# Tuning a minibinder against a DUF4936 family protein

The target is a DUF4936 family protein from Betaproteobacteria, possibly a single domain of it. The site consists of two helical stretches and the loop following the second.

Target sequence: MGYDMQTATTLFVYYKITTAQHVTTLHLLRLMAQNLKAQYRDLEIEMMQRPEVSSDGLETWMEVYRYPGGVTSEMIAKIATSAQESGLPLARKVEIFIPLV

Starting minibinder, 67 residues: NEEEEEDEEFSPEEQRQMRAYLRLMLRFIRNGRAEYLIELFSTEEGRRFLRRFLRFLRWLARRRRAQ

Predicted complex (target, then binder):
Amino acid sequence: MGYDMQTATTLFVYYKITTAQHVTTLHLLRLMAQNLKAQYRDLEIEMMQRPEVSSDGLETWMEVYRYPGGVTSEMIAKIATSAQESGLPLARKVEIFIPLV
Amino acid sequence: NEEEEEDEEFSPEEQRQMRAYLRLMLRFIRNGRAEYLIELFSTEEGRRFLRRFLRFLRWLARRRRAQ
Repeated sequence: MGYDMQTATTLFVYYKITTAQHVTTLHLLRLMAQNLKAQYRDLEIEMMQRPEVSSDGLETWMEVYRYPGGVTSEMIAKIATSAQESGLPLARKVEIFIPLV
Repeated sequence: NEEEEEDEEFSPEEQRQMRAYLRLMLRFIRNGRAEYLIELFSTEEGRRFLRRFLRFLRWLARRRRAQ
């Protein structure tokens, strides 16, 4: 049974980058988001970061993906491929959540 | 005339990202979707990237002449 059949799955993707990579990575992320929204018209993508920089000089960024009825396994795979093709950080962490009830 | 110390201006990771951008940009134009590129360049963040990207292209040109 797929998780997308009965549950509004939300996809969380996070990673760390150096401040020096901030401008370039943000531009690529926005291009990827536009391409994904062209493929999935109702896809919602939020982009955010932690307010603090780590002691190692790294920023922590979060991407949140939402879709009516939930983000499907097909969409998760497409998002991963798109991120790789778009030059986003390779060490991305992926977590799946459903509504707390 | 060696500019070896300036060759580290772009880290290997940023070079990878800039080359990915070249491919993405061409794909957007080829598919008739250049308006997304233009929209992003209308933002301050997009203009900062454009300036960095132009510096990357000059850096590449210097490396080609040095070879």

On the target, the first stretch runs from Gln21 to Asn35, with hydrophobic Leu28 and Leu31 among more polar neighbours. The second, Gln84 to Ser86, leads into the Gly87 to Leu90 loop. The binder meets this surface with helices 2, 3 and 4.

Every structure here, and every gain or loss in binding, is a computational estimate rather than a measurement. Each round builds on the best design so far, and all substitutions are in the binder.

## Round 1

The expected effect of Tyr21→Phe/Arg33→Leu/Tyr36→Gln is much weaker binding. In helix 2, Phe21 still lies against target Leu28 and Leu31 but leaves His27. In helix 3, Leu33 cannot keep arginine's hydrogen bond to target Asn35, and Gln36 only grazes target Gln34, where the tyrosine rested. These effects can't be separated, and the starting design stays.

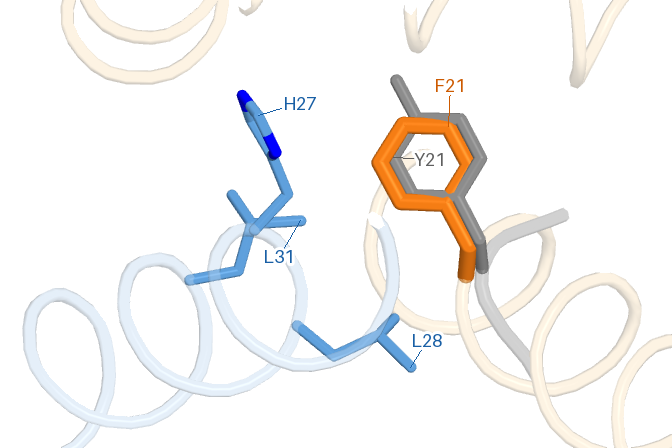
Tyr21→Phe beside target His27, Leu28 and Leu31, with the old side chain gray, the new one orange and the target's residues blue. Only one of the repeated predictions is pictured each time, with dashes for its possible hydrogen bonds; some don't hold up in repeat predictions, and the text doesn't count them.

## Round 2

Arg16→Lys/Tyr21→Glu/Arg52→His leaves a far weaker predicted binder, with no reliable pose. Arg16 normally hydrogen-bonds to the backbone of target Gly87 and Leu88, which the shorter lysine may struggle to do. Glu21 would also put a charge against the target's leucines. Arg52 has little contact to lose.

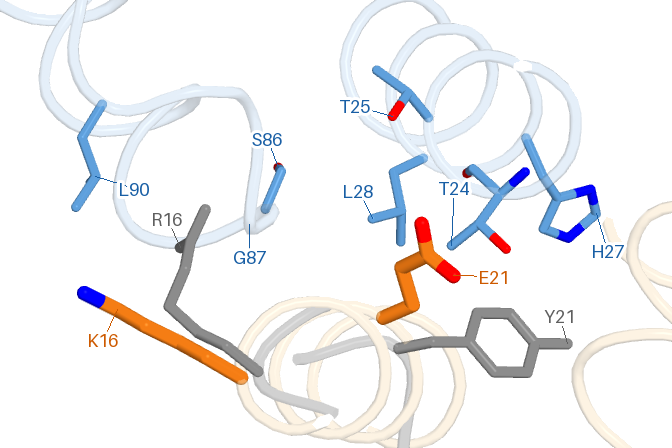
Tyr21→Glu and Arg16→Lys, laid onto the earlier design's pose, near target His27, Leu28, Gly87 and Leu90.

## Round 3

What Arg16→Leu/Gln17→His/Gly46→His does to predicted binding is reduce it sharply. The variant can't be placed with confidence. Leucine's side chain cannot hydrogen-bond to the target loop, and histidine probably fits poorly where Gln17 links target Thr25 to the Gly87 backbone. His46 adds bulk near target His27.

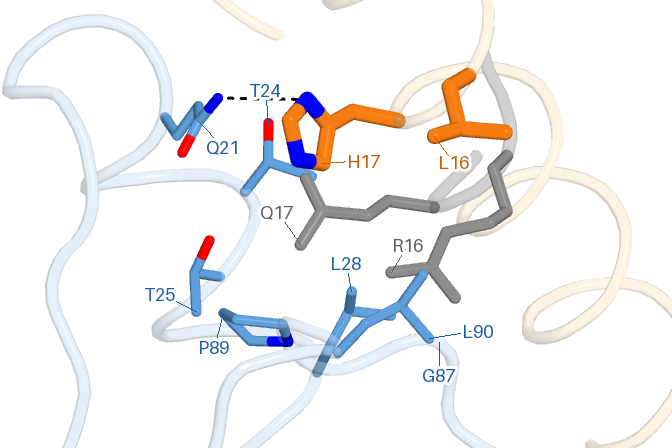
Gln17→His and Arg16→Leu near target Thr24, Thr25, Gly87 and Leu90.

## Round 4

With Met18→Ile/Arg27→His/Glu45→Leu, binding is expected to get much weaker. Met18 only brushes the target, but Arg27 and Glu45 form salt bridges with target Glu85 and Arg30, respectively. Removing both may be costly, though there is no trustworthy pose to check.

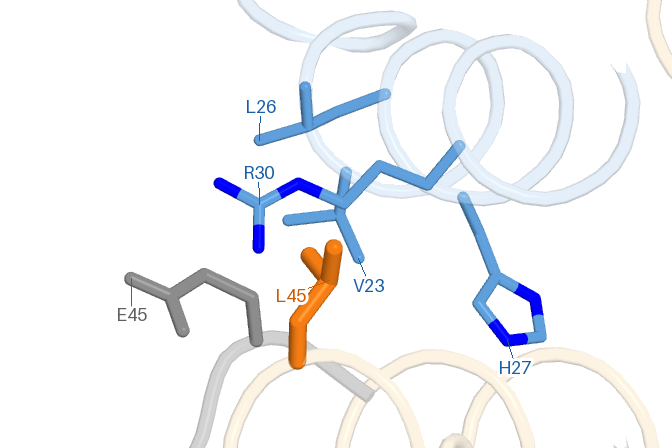
Glu45→Leu beside target Val23, His27 and Arg30.

## Round 5

Tyr36→Gln/Arg48→Ala/Phe49→Ala makes a much poorer binder in the prediction. Gln36 lets go of target Gln34. In helix 4, Ala48 hardly reaches target Val23, while Ala49 keeps target His27 but loses Thr24. New hydrogen bonds to target His27 appear elsewhere, apparently too little to repay the lost packing.

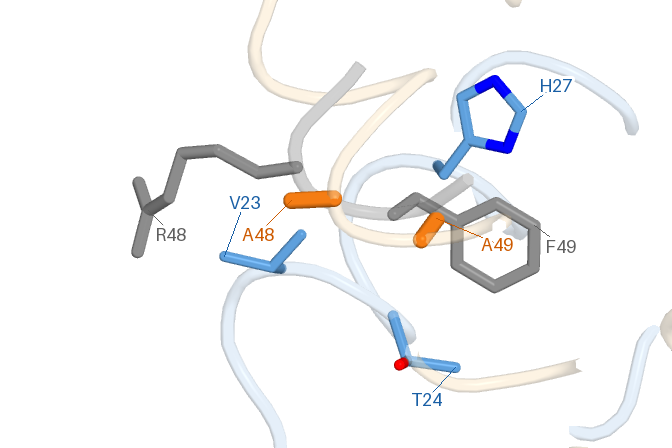
Phe49→Ala and Arg48→Ala facing target Val23, Thr24 and His27.

## Round 6

Relative to the best design so far, Glu14→Phe/Arg16→Leu/Phe41→Ala greatly reduces computed binding. Phe14 gains packing against target Thr24, but Leu16 leaves the loop and Ala41 no longer reaches target His27. Gln17 also loses its bond to target Gly87, suggesting that the grip on the loop loosens as a unit.

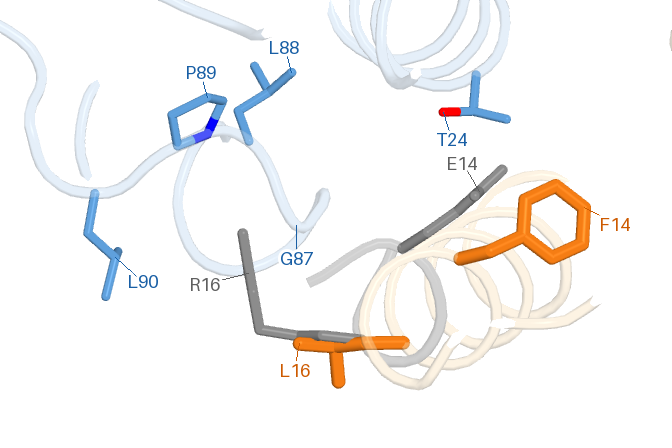
Arg16→Leu and Glu14→Phe with target Thr24 and the Gly87 to Leu90 loop.

## Round 7

The predicted effect of Glu13→Arg/Gln17→Leu/Leu24→Met is far weaker binding. Arg13 settles against target Gln21, and Met24 trades target Ser86 for Leu31. Leu17 keeps glutamine's packing but loses the hydrogen bonds to target Thr25 and Gly87, while Arg27's salt bridge also goes. Extra packing seems a poor replacement for these polar links.

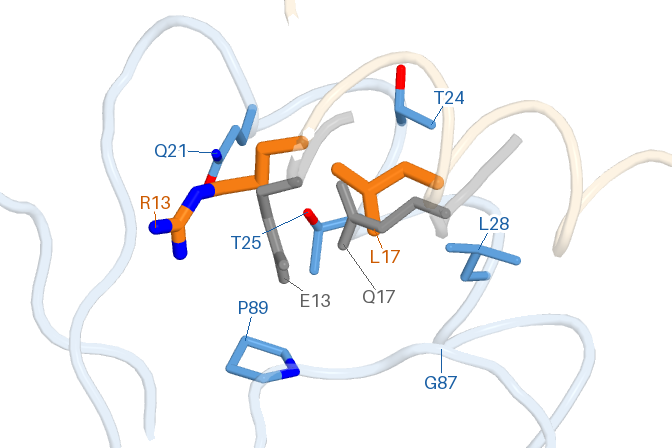
Gln17→Leu and Glu13→Arg near target Gln21, Thr25, Leu28 and Gly87.

## Round 8

Tyr21→Phe/Arg33→Ala/Tyr36→Ala leaves a weaker predicted binder. Phe21 again loses target His27, Ala33 makes no lasting contact, and Glu45's salt bridge disappears. Ala36 still sits against target Gln34, which might be why the drop is milder than in round 1.

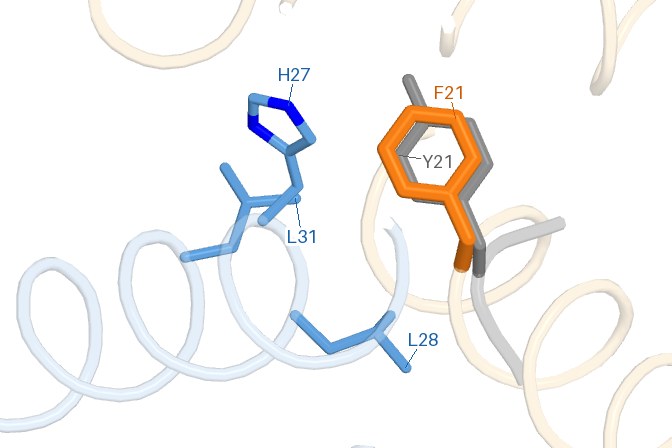
Tyr21→Phe with target His27, Leu28 and Leu31.

## Round 9

What Gln17→His/Leu40→Met/Glu45→Tyr does to modelled binding is cut it severely. No dependable pose emerges, so the old contacts are the only clues: Gln17's hydrogen bonds, Leu40's packing against target His27 and Leu31, and Glu45's salt bridge are all at risk. The starting design still leads.

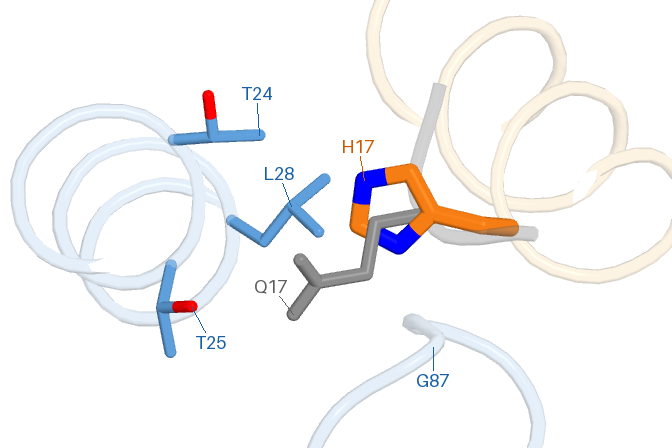
Gln17→His among target Thr24, Thr25, Leu28 and Gly87.

## Round 10

Tyr21→Leu/Arg33→Gln/Phe49→Leu is predicted to give stronger binding. Leu21 keeps only target Leu28, Gln33 merely skims target Asn35, and Leu49 retains target Thr24 and His27. Elsewhere, binder Arg23 gains a hydrogen bond to the backbone of target Glu85. Glu45 exchanges its salt bridge for packing against target Val23 and a hydrogen bond to His27.

Replacing aromatic rings with smaller leucines may let the helices seat better, though no single substitution can take the credit. All three carry forward.

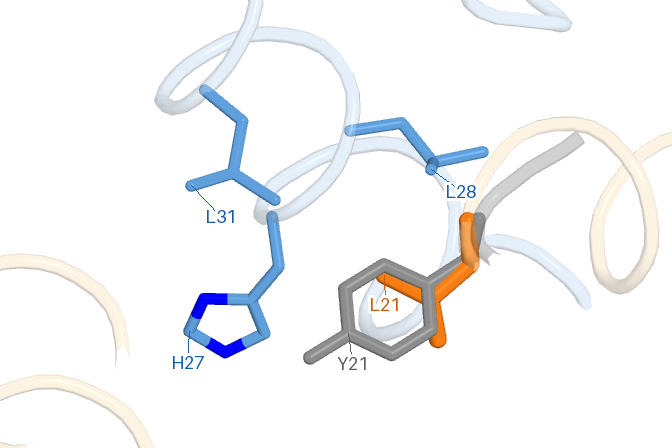
Tyr21→Leu beside target His27, Leu28 and Leu31.

## Round 11

Arg16→Met/Arg23→Glu/Phe28→Tyr yields a far weaker computed binder, and its placement is uncertain. Neither new side chain at 16 or 23 can donate hydrogen bonds to the target backbone, and Glu23 may repel target Glu85. Tyr28 adds a hydroxyl to a ring that lay against target Leu31, Gln34 and Asn35.

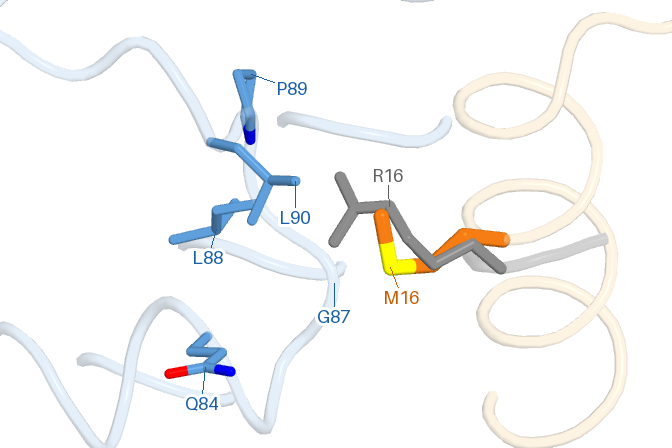
Arg16→Met near target Gly87, Leu88 and Leu90.

## Round 12

Against the best design so far, Arg16→Leu/Ala20→Gly/Leu37→Gln lowers predicted binding steeply. Leu16 scarcely meets the loop, and Gln17 again loses its bond to target Gly87. Gly20 lacks the methyl that rested on target Ser86 and may destabilize helix 2. Gln37 gives up a marginal contact with target Leu31.

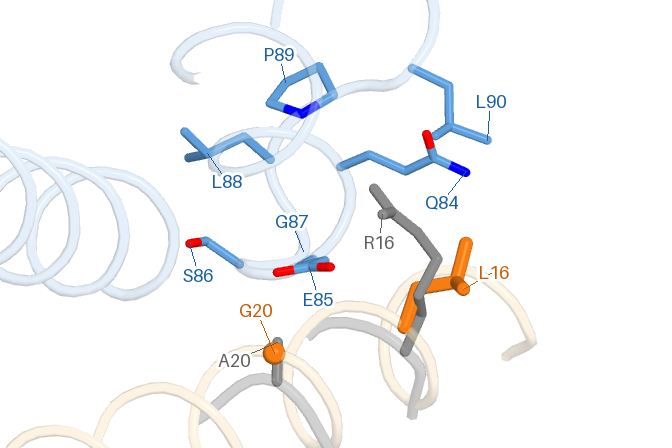
Arg16→Leu and Ala20→Gly along target Gln84 to Leu90.

## Round 13

With Ala20→Val/Leu40→Ala/Leu49→Ile, predicted binding gets much weaker, and no convincing pose is found. Branched valine may crowd target Ser86, where alanine fits. Ala40 and Ile49 would shrink or reshape the surface covering target His27.

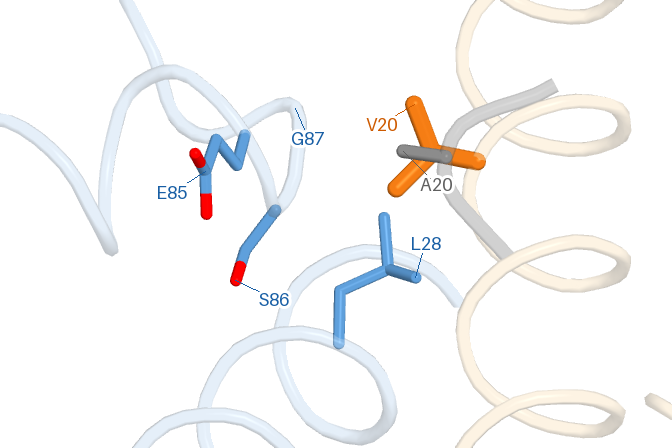
Ala20→Val near target Leu28, Glu85, Ser86 and Gly87.

## Round 14

Leu24→Gln/Gln33→Arg/Leu49→Phe is expected to leave a much weaker binder. The restored Arg33 bonds to target Asn35 again, and Phe49 covers target Val23, Thr24 and His27. However, Gln24 loses target Leu31, and Glu45 loses its bond to target His27. A polar amide beside that leucine is plausibly unfavourable, though the reversions may contribute.

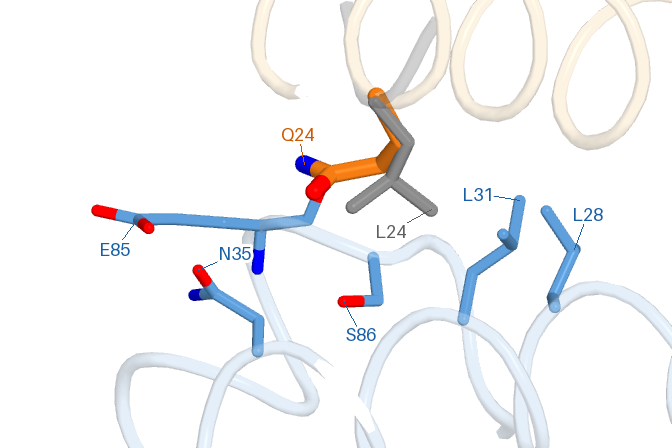
Leu24→Gln among target Leu28, Leu31 and Ser86.

## Round 15

What Met25→Ile/Ser42→Gly/Leu54→Arg does to predicted binding is improve it. These positions, in helices 2, 3 and 4, make no stable target contact before or after, and Glu45's bond to target His27 is lost. The contacts don't explain the gain. This becomes the best design so far.

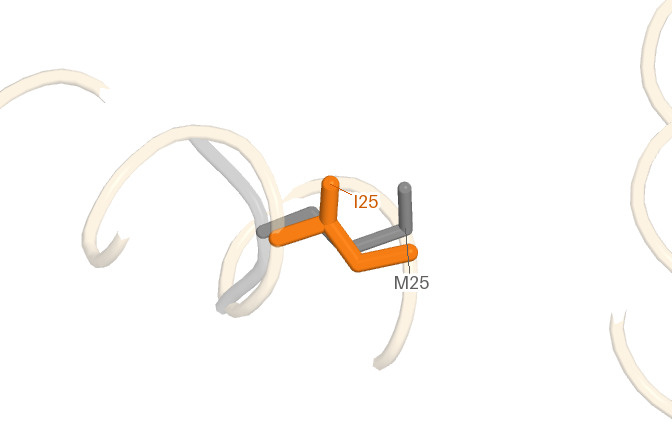
Met25→Ile, with no target residue close enough to draw.

## Round 16

The expected effect of Glu14→Arg/Arg27→Lys/Leu37→Val is far weaker binding. Position 14 stays peripheral. Lys27 keeps the charge but not the salt bridge to target Glu85, while Val37 and Leu40 both lose touch with target Leu31. Uncovering that leucine may be part of the cost.

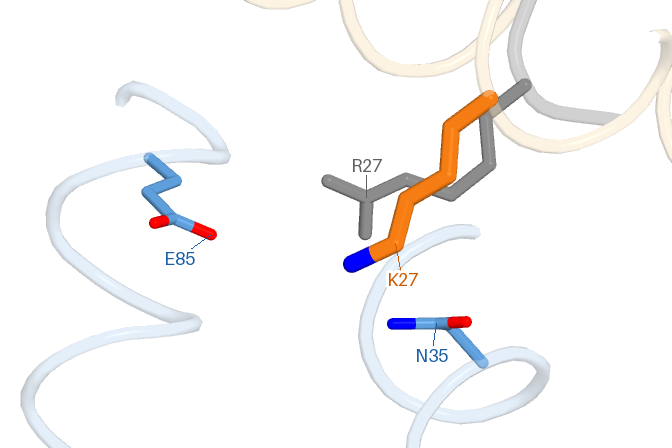
Arg27→Lys with target Asn35 and Glu85.

## Round 17

Arg16→Asn/Gln17→Met/Phe41→Gln gives a much weaker modelled binder with no settled pose. Asn16 is probably too short to reach the target loop, Met17 lacks glutamine's hydrogen-bonding amide, and Gln41 removes the ring that met target His27.

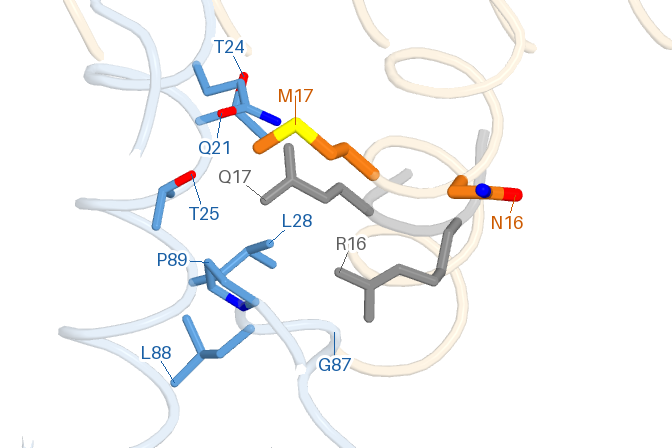
Gln17→Met and Arg16→Asn near target Thr25, Leu28, Gly87 and Leu88.

## Round 18

Relative to the best design so far, Asn31→Glu/Ile38→Arg/Arg65→Ala improves computed binding. Binder Glu31, in helix 2, just brushes target Asn35, while positions 38 and 65 remain off the interface. An effect on the binder's own fold or charge is possible, but the contacts offer little explanation. All three substitutions are kept.

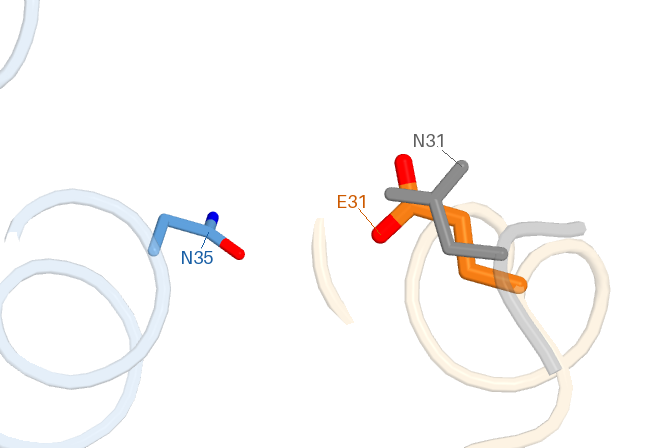
Asn31→Glu beside target Asn35.

## Round 19

With Phe28→Met/Tyr36→Ala/Arg48→Glu, binding is predicted to get far weaker. Both rings covering target Leu31 and Gln34 are gone, and the binder shifts. Glu48 meets target His27 and Arg27 pairs with target Glu85, but Ala20 leaves target Ser86, Arg23 loses its backbone bond, and Leu40 leaves target His27. The rings may help hold the binder in register.

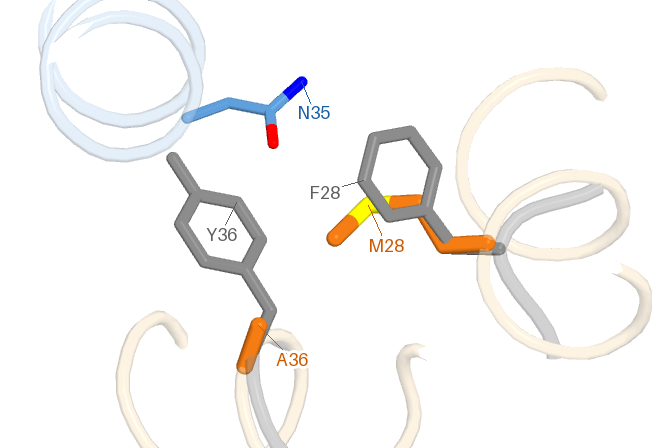
Phe28→Met and Tyr36→Ala near target Asn35, with the old binder laid onto the new pose.

## The best design

The round 18 design is best overall, with a confidently modelled interface and far better predicted binding than the start. It combines Tyr21→Leu/Arg33→Gln/Phe49→Leu, Met25→Ile/Ser42→Gly/Leu54→Arg and Asn31→Glu/Ile38→Arg/Arg65→Ala.

Final sequence: NEEEEEDEEFSPEEQRQMRALLRLILRFIREGQAEYLRELFGTEEGRRLLRRFRRFLRWLARRRAAQ

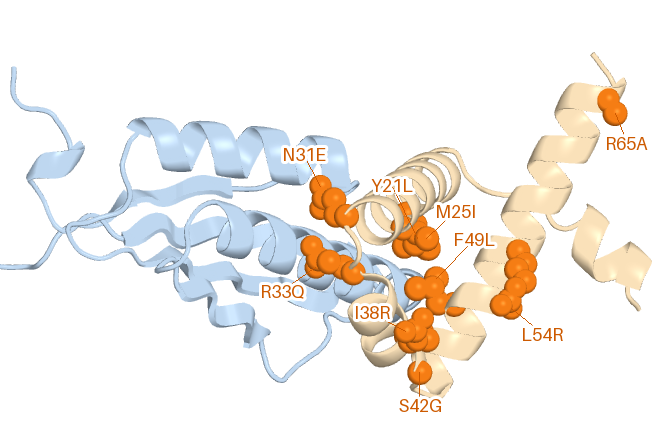
The final complex, with the target pale blue, the binder pale orange and side chains that differ from the start as orange spheres.

## What this target wants

Substitutions always come in groups here, so single-position preferences are inferences. On binder helix 2, the predictions favor hydrogen-bond donors that reach the target's backbone: Arg16 for target Gly87 and Leu88, Gln17 for target Gly87 (plus a bond to Thr25), and Arg23 for target Glu85. Among them, small Ala20 suits target Ser86.

They also favor hydrophobic cover along the target's first helical stretch. Binder Leu21 and Leu24 meet target Leu28 and Leu31, aromatic Phe28 and Tyr36 cover target Leu31 and Gln34, and binder Leu40, Phe41 and Leu49 surround target His27.

The predictions disfavor replacing binder Arg16 or Gln17, resizing Ala20, putting polar side chains at 21 or 24, and removing the rings at 28, 36 or 41. Not every polar contact needs protecting, since predicted binding improves in a design that gives up both the salt bridge to target Arg30 and the hydrogen bond to target Asn35.